A phenylalanine sits on a short loop between two strands of a TfoX N-terminal domain-containing protein from Actinomycetota. That protein is our target, and a 77-residue helical minibinder is modelled with several side chains gathered around this ring.

Target sequence: MKMPKPSEADKERFRALVPDDPRVEIKPMFGNLGAFVNGNMFMGLFGAQVGLKLDDAVRSEVMGFEGAGSFGPEERPMGGYVALPPALADDPRRAARLVDKALMHVAALPPKQKK

Starting binder: NSIFDSMSLSEKIEYLFSKRPDFKEEFENDVRANGEEPDGSDEELERKFLRFITEFFLSYSKDELKELLRKILEDEQ

Modelled complex:
Amino acid sequence: MKMPKPSEADKERFRALVPDDPRVEIKPMFGNLGAFVNGNMFMGLFGAQVGLKLDDAVRSEVMGFEGAGSFGPEERPMGGYVALPPALADDPRRAARLVDKALMHVAALPPKQKK
Amino acid sequence: NSIFDSMSLSEKIEYLFSKRPDFKEEFENDVRANGEEPDGSDEELERKFLRFITEFFLSYSKDELKELLRKILEDEQ
């Protein structure tokens, strides 16, 4: 599978969804993007798809929407993530609440220590 | 491509960086954020690159990473 290439519009939409929080850092990888809290990724851009790392209950709710699915490389989907379906991605309030849930979920994990 | 297939993992990484200096910059920034420098032996390059990949994706074996790099570089042709 090819590594997807986000458009500049895709990147702009992703950045607009990332919380304005001093703990959060956005990092690029192969032209895609990840948002990190305490060194742990909670949100990613993979081509045009935005994915969130969510607890199982919230992730299951999102999977109930048409167009929801796995996030990341097709042959190696990223565990704990769901790709946001259009109905949620295009609803700023619902998208923001889900992003906040992802941030809270991952911020509770142990910080990733530098070297 | 038989030339690419004969490359070591470190050679494949360096080849990627020669084609995509922007990806090299992404990698070097990650290494420095981890308190290290990007230079070193082939083994150090491979270790640092595997760590970089694992920050975004699930863990990869070295063989799986070679295949990922093949797919990325096919896009750049």
């Amino acid at each position: 599978m090819k590594m997807p290439k986000p458009s500049e519009a895709d990147k702009e939409r992703f950045r607009a969804l990332v919380p304005d929080d001093p703990r959060v850092e956005i990092k690029p990888m192969f032209g895609n993007l990840g948002a990190f809290v305490n060194g742990n990724m909670f949100m990613g851009l993979f081509g045009a798809q935005v994915g969130l790392k969510l607890d199982d209950a919230v992730r299951s709710e999102v999977m109930g929407f048409e167009g929801a699915g796995s996030f990341g490389p097709e042959e190696r989907p990223m565990g704990g993530y769901v790709a946001l379906p259009p109905a949620l991605a295009d609803d700023p309030r619902r998208a923001a609440r889900l992003v906040d849930k992802a941030l809270m979920h991952v911020a509770a994990l142990p910080p990733k220590q530098k070297k | 491509n038989s030339i690419f297939d004969s490359m070591s993992l470190s050679e494949k990484i360096e080849y990627l960086f020669s084609k995509r200096p922007d990806f090299k910059e992404e990698f070097e920034n990650d290494v420095r954020a981890n308190g290290e420098e990007p230079d070193g032996s082939d083994e150090e390059l491979e270790r640092k690159f595997l760590r970089f990949i694992t920050e975004f994706f699930l863990s990869y074996s070295k063989d799986e990473l070679k295949e990922l790099l093949r797919k990325i570089l096919e896009d750049e042709q």

All structures and outcomes here are computed rather than measured, with each change in binding reflecting how a structure prediction model rates the interface.

The ring is the target's F30, and the binder's F23, F49, I53 and I72 lie against it, while binder E26 hydrogen bonds to the loop's backbone. The binder's F52, F56 and F57 cover the neighbouring target residue M29. Further along, binder E64 forms a salt bridge with R76 on a second target loop. Each variant below is made from the best design so far, the parent, and compared with it. Mutations always refer to the binder.

I53M, in helix 3, is predicted to improve binding greatly. Isoleucine touches only the target's F30, whereas methionine reaches both F30 and M29. A longer, unbranched side chain probably follows this nonpolar surface more easily. Elsewhere, binder S59 and Y60 gain hydrogen bonds to the backbone of target G79 and R76, respectively, and binder F57 leaves target F46. This variant becomes the parent.

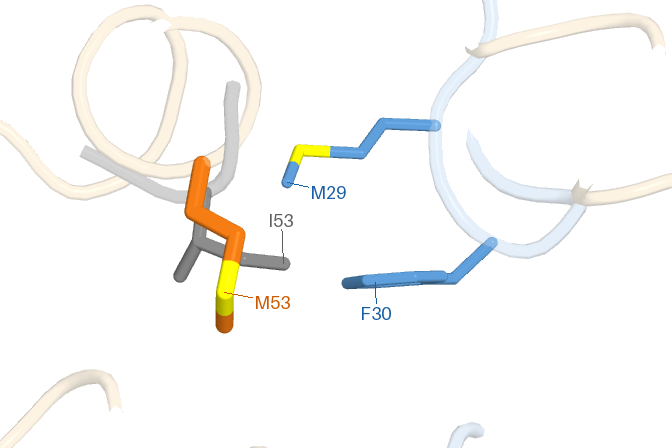
I53M beside target M29 and F30, with the old side chain in gray, the new one in orange and target residues in blue. The close-ups each come from a single predicted structure, whose polar contacts are dashed; only those that persist from model to model count as bonds in the text.

With N34Y+T54D, predicted binding is severely impaired. In the parent, N34 in helix 2 only grazes the target's K114 and K115, and T54 in helix 3 grazes its K112. The variant cannot be placed reliably on the target, so there are no new contacts to explain the loss or to show which mutation causes it.

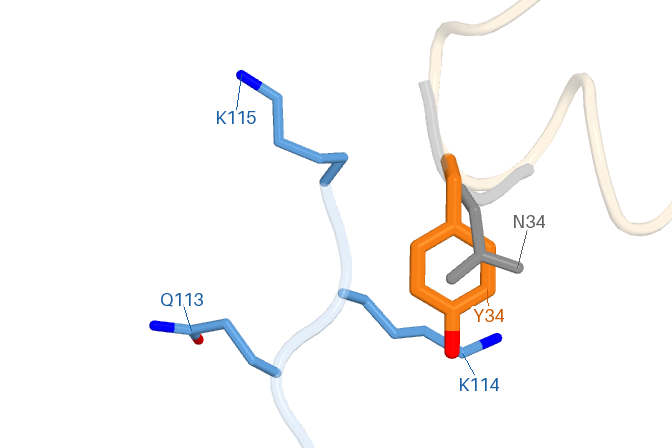
N34Y near target Q113, K114 and K115, with the variant laid onto the parent's pose.

T54S+S59G+D75S is predicted to improve binding. Position 54 stays at the fringe, near target K112. In the loop after helix 3, G59 gives up serine's side-chain hydrogen bonds but keeps a backbone bond to target R76. In helix 4, S75 still rests against target K2, while its hydrogen bond moves from the backbone of K2 to that of M1. Binder F56 also shifts, from the target's K27, P28 and F36 toward N32 and F46. A more flexible loop might allow this, though no single mutation can be credited. All three carry forward.

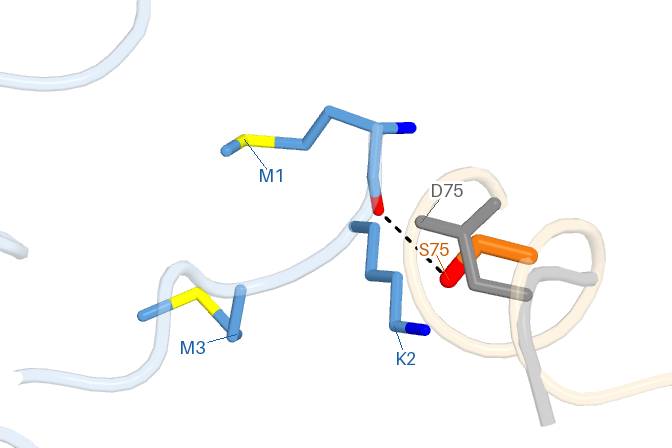
D75S with the target's M1, K2 and M3.

Y60A impairs binding in the prediction. The loop tyrosine lies along target R76 and hydrogen bonds to its backbone, while alanine hardly reaches it. New contacts from binder F56 to target M78 and from binder L58 to target G79 apparently do not compensate. Position 60 seems to need enough length to engage this target loop.

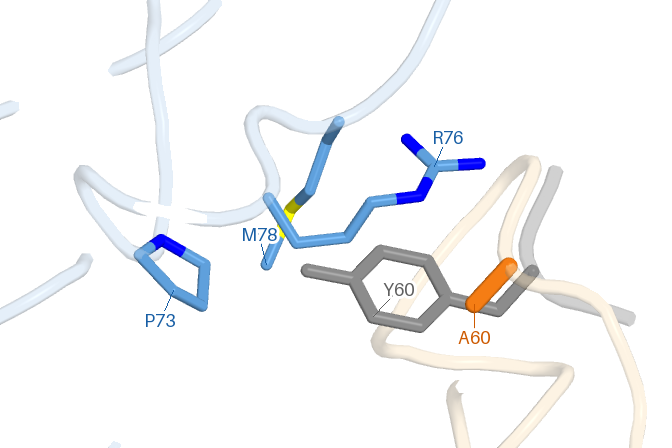
Y60A with the target's P73, R76 and M78.

For E26R+E55R, the model predicts sharply impaired binding. The parent's E26 nestles against target P28, M29 and F30 and hydrogen bonds to the backbone of F30 and G31. Its E55 pairs with target K27 and touches F36. Arginine cannot accept hydrogen bonds as glutamate does, and it would put like charges together at K27. Either could matter, but the variant has no dependable bound structure to inspect.

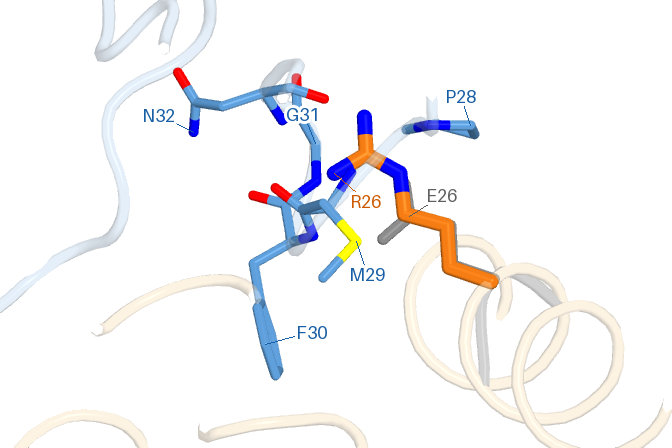
E26R overlaid on the parent's pose, beside target P28 through N32.

L58A+Y60Q, both in the binder's loop, is predicted to improve binding. Leucine touches target M41, M78 and Y81. Alanine keeps only Y81, but its backbone now hydrogen bonds to that of target G79. Q60 lies along target R76 as tyrosine does, with its hydrogen bond going instead to the backbone of P77. Binder F56 and F57 both gain target M78, and F56 trades target N32 for F30, while binder G59 loses its bond to R76. Perhaps the smaller residue lets the rings settle in while glutamine preserves the reach at position 60. The pair joins the parent.

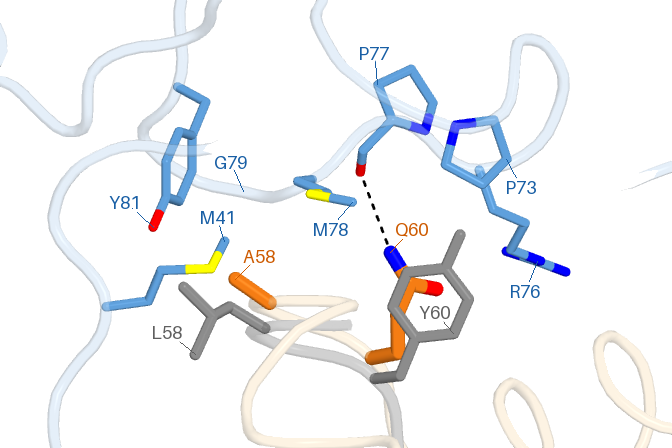
L58A+Y60Q among target residues including R76, P77, M78, G79 and Y81.

F56M, at the end of helix 3, is expected to impair binding greatly. The parent's ring spans the target's M29, F30, M41, F46 and M78, and methionine retains just M29 and F46. Being hydrophobic appears insufficient here, since a slender chain cannot cover what a broad ring does.

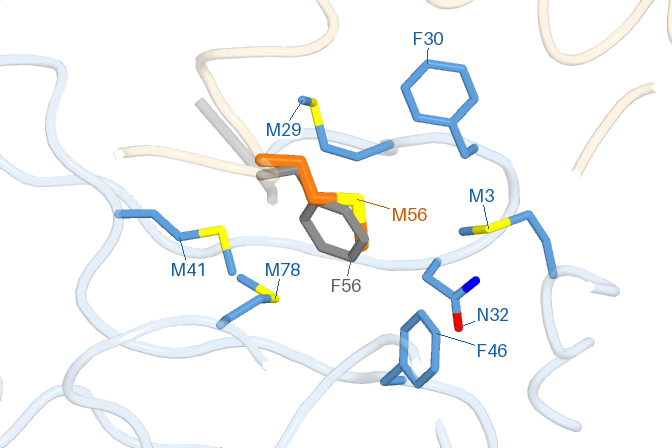
F56M amid target M29, F30, M41, F46 and M78.

M53Q+E55D+A58L brings a large drop in predicted binding, and the model finds no convincing way to seat the variant. Glutamine puts a polar amide where methionine meets target F30, and leucine restores bulk beside target G79 and Y81. E55 is by now only marginally in contact. The effects of the three mutations cannot be separated.

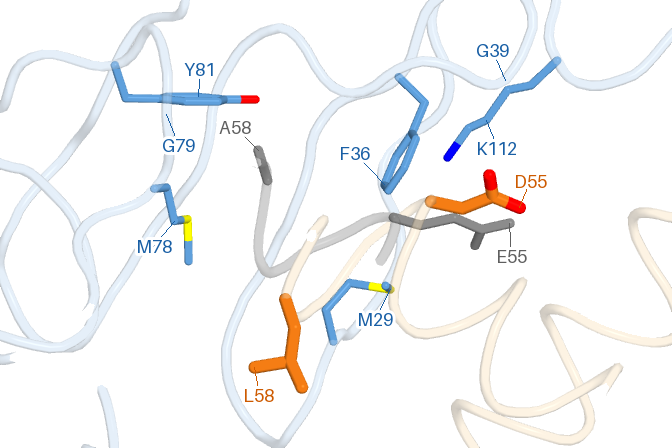
E55D+A58L on the parent's pose, near target M29, F36, G79, Y81 and K112.

N34Q+F56E+A58P is predicted to impair binding heavily. Q34 picks up target K114, but E56 holds only target M29 and F30, losing M41, F46 and M78. P58 touches target M78, which binder F57 leaves, and the backbone bond to target G79 disappears. A charge in a nonpolar patch and a proline, which has no backbone NH to donate, are both plausible costs.

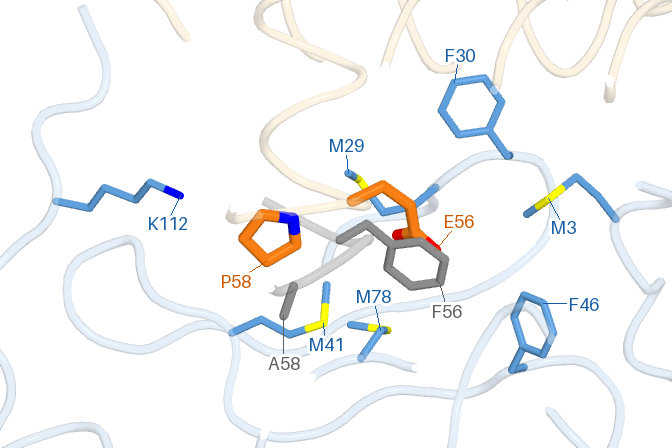
F56E+A58P with target M29, F30, M41, F46 and M78.

A33K+N34L+E55Y leaves predicted binding essentially unchanged. These positions have little or no contact in the parent. Now K33 forms a salt bridge with target E25, L34 meets target K114, and Y55 leans on target F36 and K112. Binder R51 also reaches K114. Such contacts at the rim may be too exposed to water to add much, and the mutations are not kept.

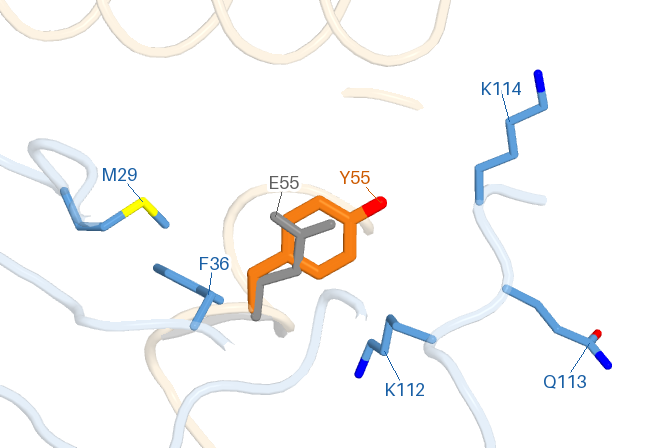
E55Y near the target's M29, F36 and K112 through K114.

With A33H+F56V, computed binding falls steeply. H33 adds a hydrogen bond to target E25 where alanine has no steady partner. Valine keeps target M29 and F30 but falls short of M41, F46 and M78, and binder F57 loses M78 as well. Given the result for F56M, the missing ring is the likelier cause.

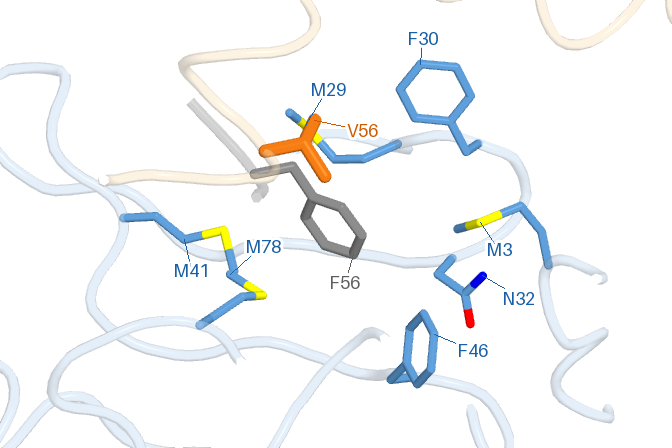
F56V facing target M29, F30, M41, F46 and M78.

G35A, in the loop after helix 2, is predicted to impair binding strongly. Glycine has no lasting contact, while alanine touches target K115 and forms a backbone hydrogen bond with it. Across the interface, however, binder F56 and F57 lose target M78, and binder Q60 slips off target R76. The contacts do not explain how one methyl group has such a distant effect.

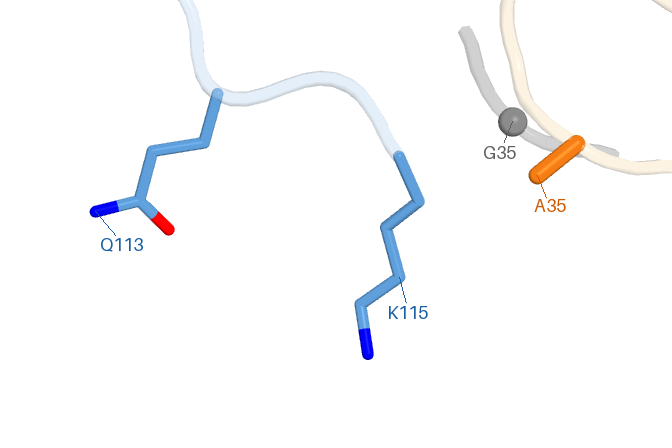
G35A next to the target's Q113 and K115.

The prediction for N34Q+G35Q+F56W is much weaker binding. Like the residues they replace, neither glutamine holds on to the target. Tryptophan keeps target M29, M41 and F46 but exchanges F30 and M78 for N32 and L33. Binder F57 also loses M78, and binder K71 loses its backbone bond to target M1 while gaining contact with E75. The larger ring may have to sit differently, although the other mutations could contribute.

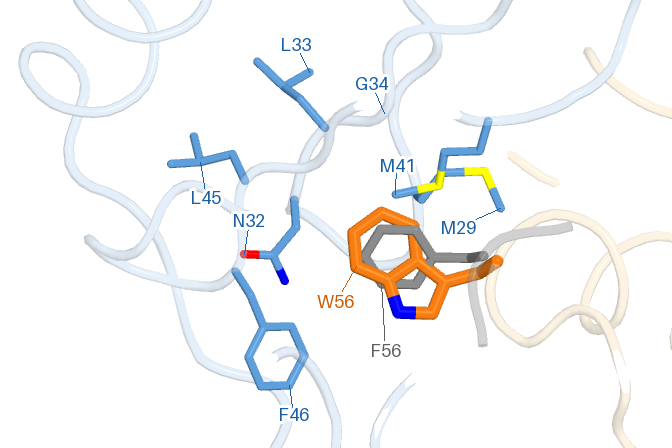
F56W among target M29, N32, L33, M41 and F46.

I72W, in helix 4, is predicted to impair binding. Isoleucine lies against the target's M1 and M3, whereas tryptophan touches M3 and F30. The neighbouring binder residue K71 loses its backbone hydrogen bond to M1, suggesting that the extra bulk displaces the target's N-terminus.

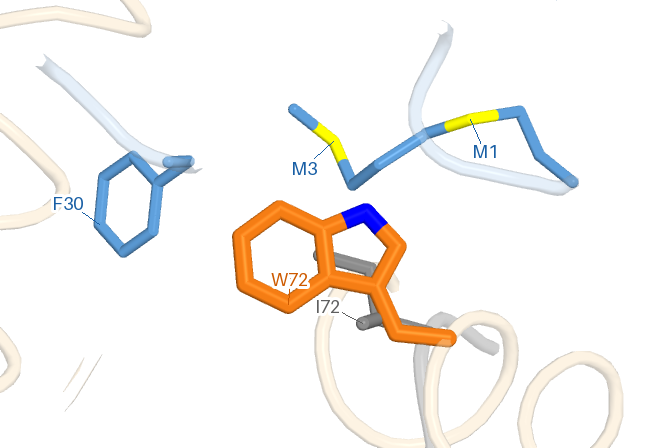
I72W with target M1, M3 and F30.

E64D makes no appreciable difference to predicted binding. Both acids, projecting from helix 4, touch target R76 and form a salt bridge with it. The long, flexible arginine can probably accommodate the shorter partner. The parent keeps E64.

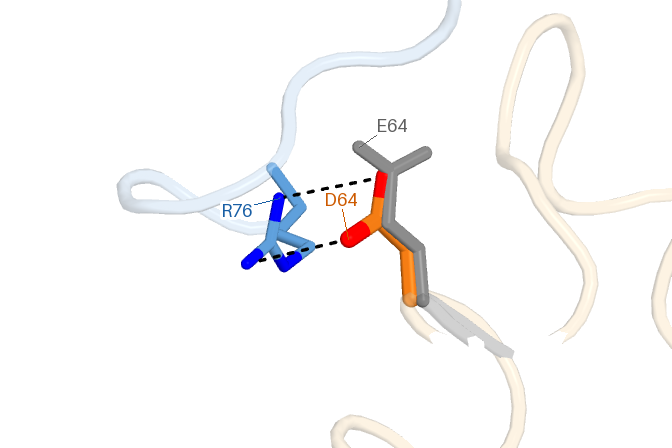
E64D opposite the target's R76.

With G35N, modelled binding stays about level, and the parent is retained. Neither glycine nor asparagine makes a steady target contact. Asparagine adopts glycine-like backbone angles more readily than alanine does, which could be why this loop tolerates G35N but not G35A.

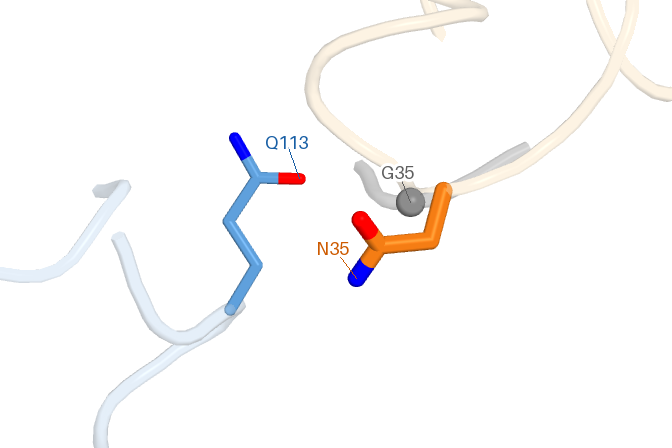
G35N near the target's Q113.

F56L is predicted to impair binding by a wide margin. Leucine preserves the contacts with target M29, F30, M41 and M78 but misses F46. Binder F57 loses target M78 and binder L68 loses target P73, although Q60 gains a hydrogen bond to target R76. Even this conservative replacement seems to lack the reach and flat shape that suit the patch.

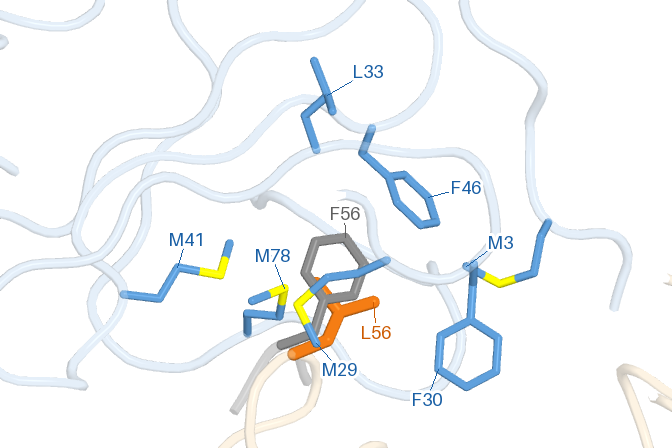
F56L surrounded by target M29, F30, M41, F46 and M78.

F23D+N34I+E64R greatly impairs predicted binding and leaves the binder's placement uncertain. In the parent, F23 in helix 2 covers target M3 and F30, E64 pairs with target R76, and N34 has no regular partner. The variant would bring a charge to a nonpolar surface and set one arginine against another, and either might account for the loss.

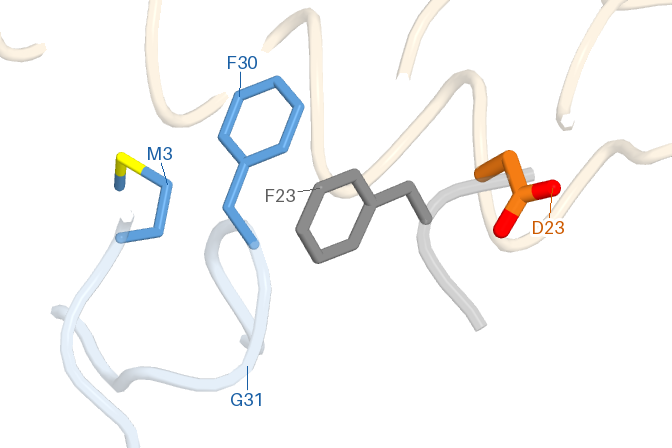
F23D superimposed on the parent's pose, with target M3, F30 and G31.

For E26Q+A58L, binding is expected to be far weaker. Q26 still touches target P28, M29 and F30, but the hydrogen bonds to the backbone of F30 and G31 are gone, consistent with an amide being a weaker acceptor than a carboxylate. L58 loses alanine's hold on target G79 and Y81. Binder F57, L68 and I72 also let go of target M78, P73 and M1, respectively. Both mutated positions lose hydrogen bonds, so neither can be blamed alone.

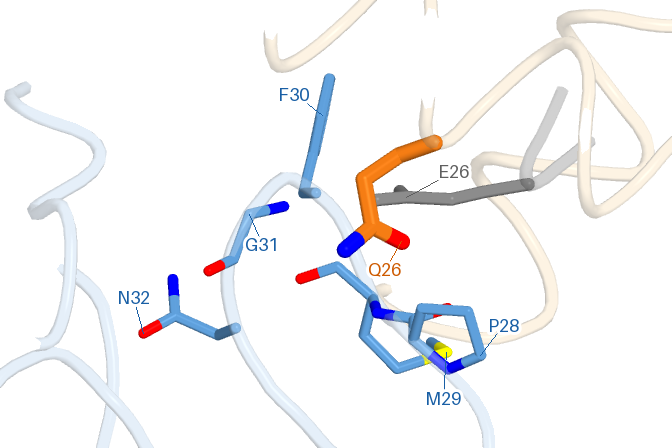
E26Q against target P28 through N32.

The best design overall carries I53M+T54S+L58A+S59G+Y60Q+D75S. It is predicted to bind far better than the starting binder, and its interface is modelled with confidence.

Final binder: NSIFDSMSLSEKIEYLFSKRPDFKEEFENDVRANGEEPDGSDEELERKFLRFMSEFFAGQSKDELKELLRKILESEQ

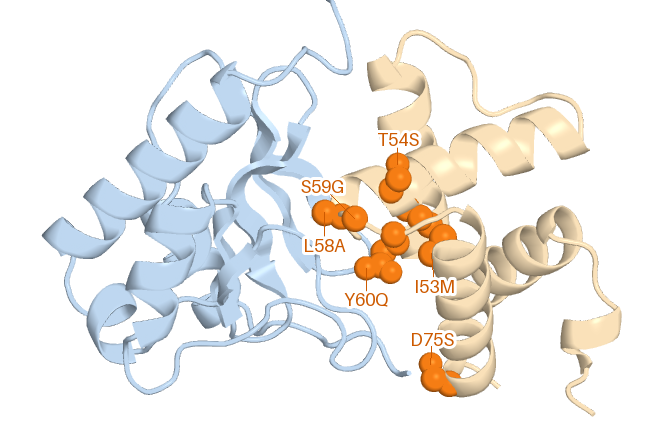
The final complex, with the target in pale blue, the binder in pale orange and side chains that differ from the start as orange spheres.

The predictions favor a binder that wraps the target's M29 and F30 in nonpolar side chains, here F23, F49, F52, M53, F56 and F57. Methionine suits position 53 better than isoleucine. Position 56 has the clearest preference, for a phenylalanine that bridges from target F30 to M41, F46 and M78. Methionine and leucine each fare much worse there, as do the combinations containing valine, glutamate or tryptophan.

Around that core, the favored design grips the target's backbone: E26 at F30 and G31, a small A58 at G79, and a long, polar Q60 at P77. Either acid serves at binder position 64, opposite target R76, and isoleucine is preferred to tryptophan at 72, beside the target's N-terminus. Extra rim contacts from binder positions 33, 34 and 55 bring no predicted gain. The predictions argue against alanine at 35 or 60 and, with less certainty because the mutations come in groups, against polar residues in the nonpolar core or giving up the carboxylate at 26.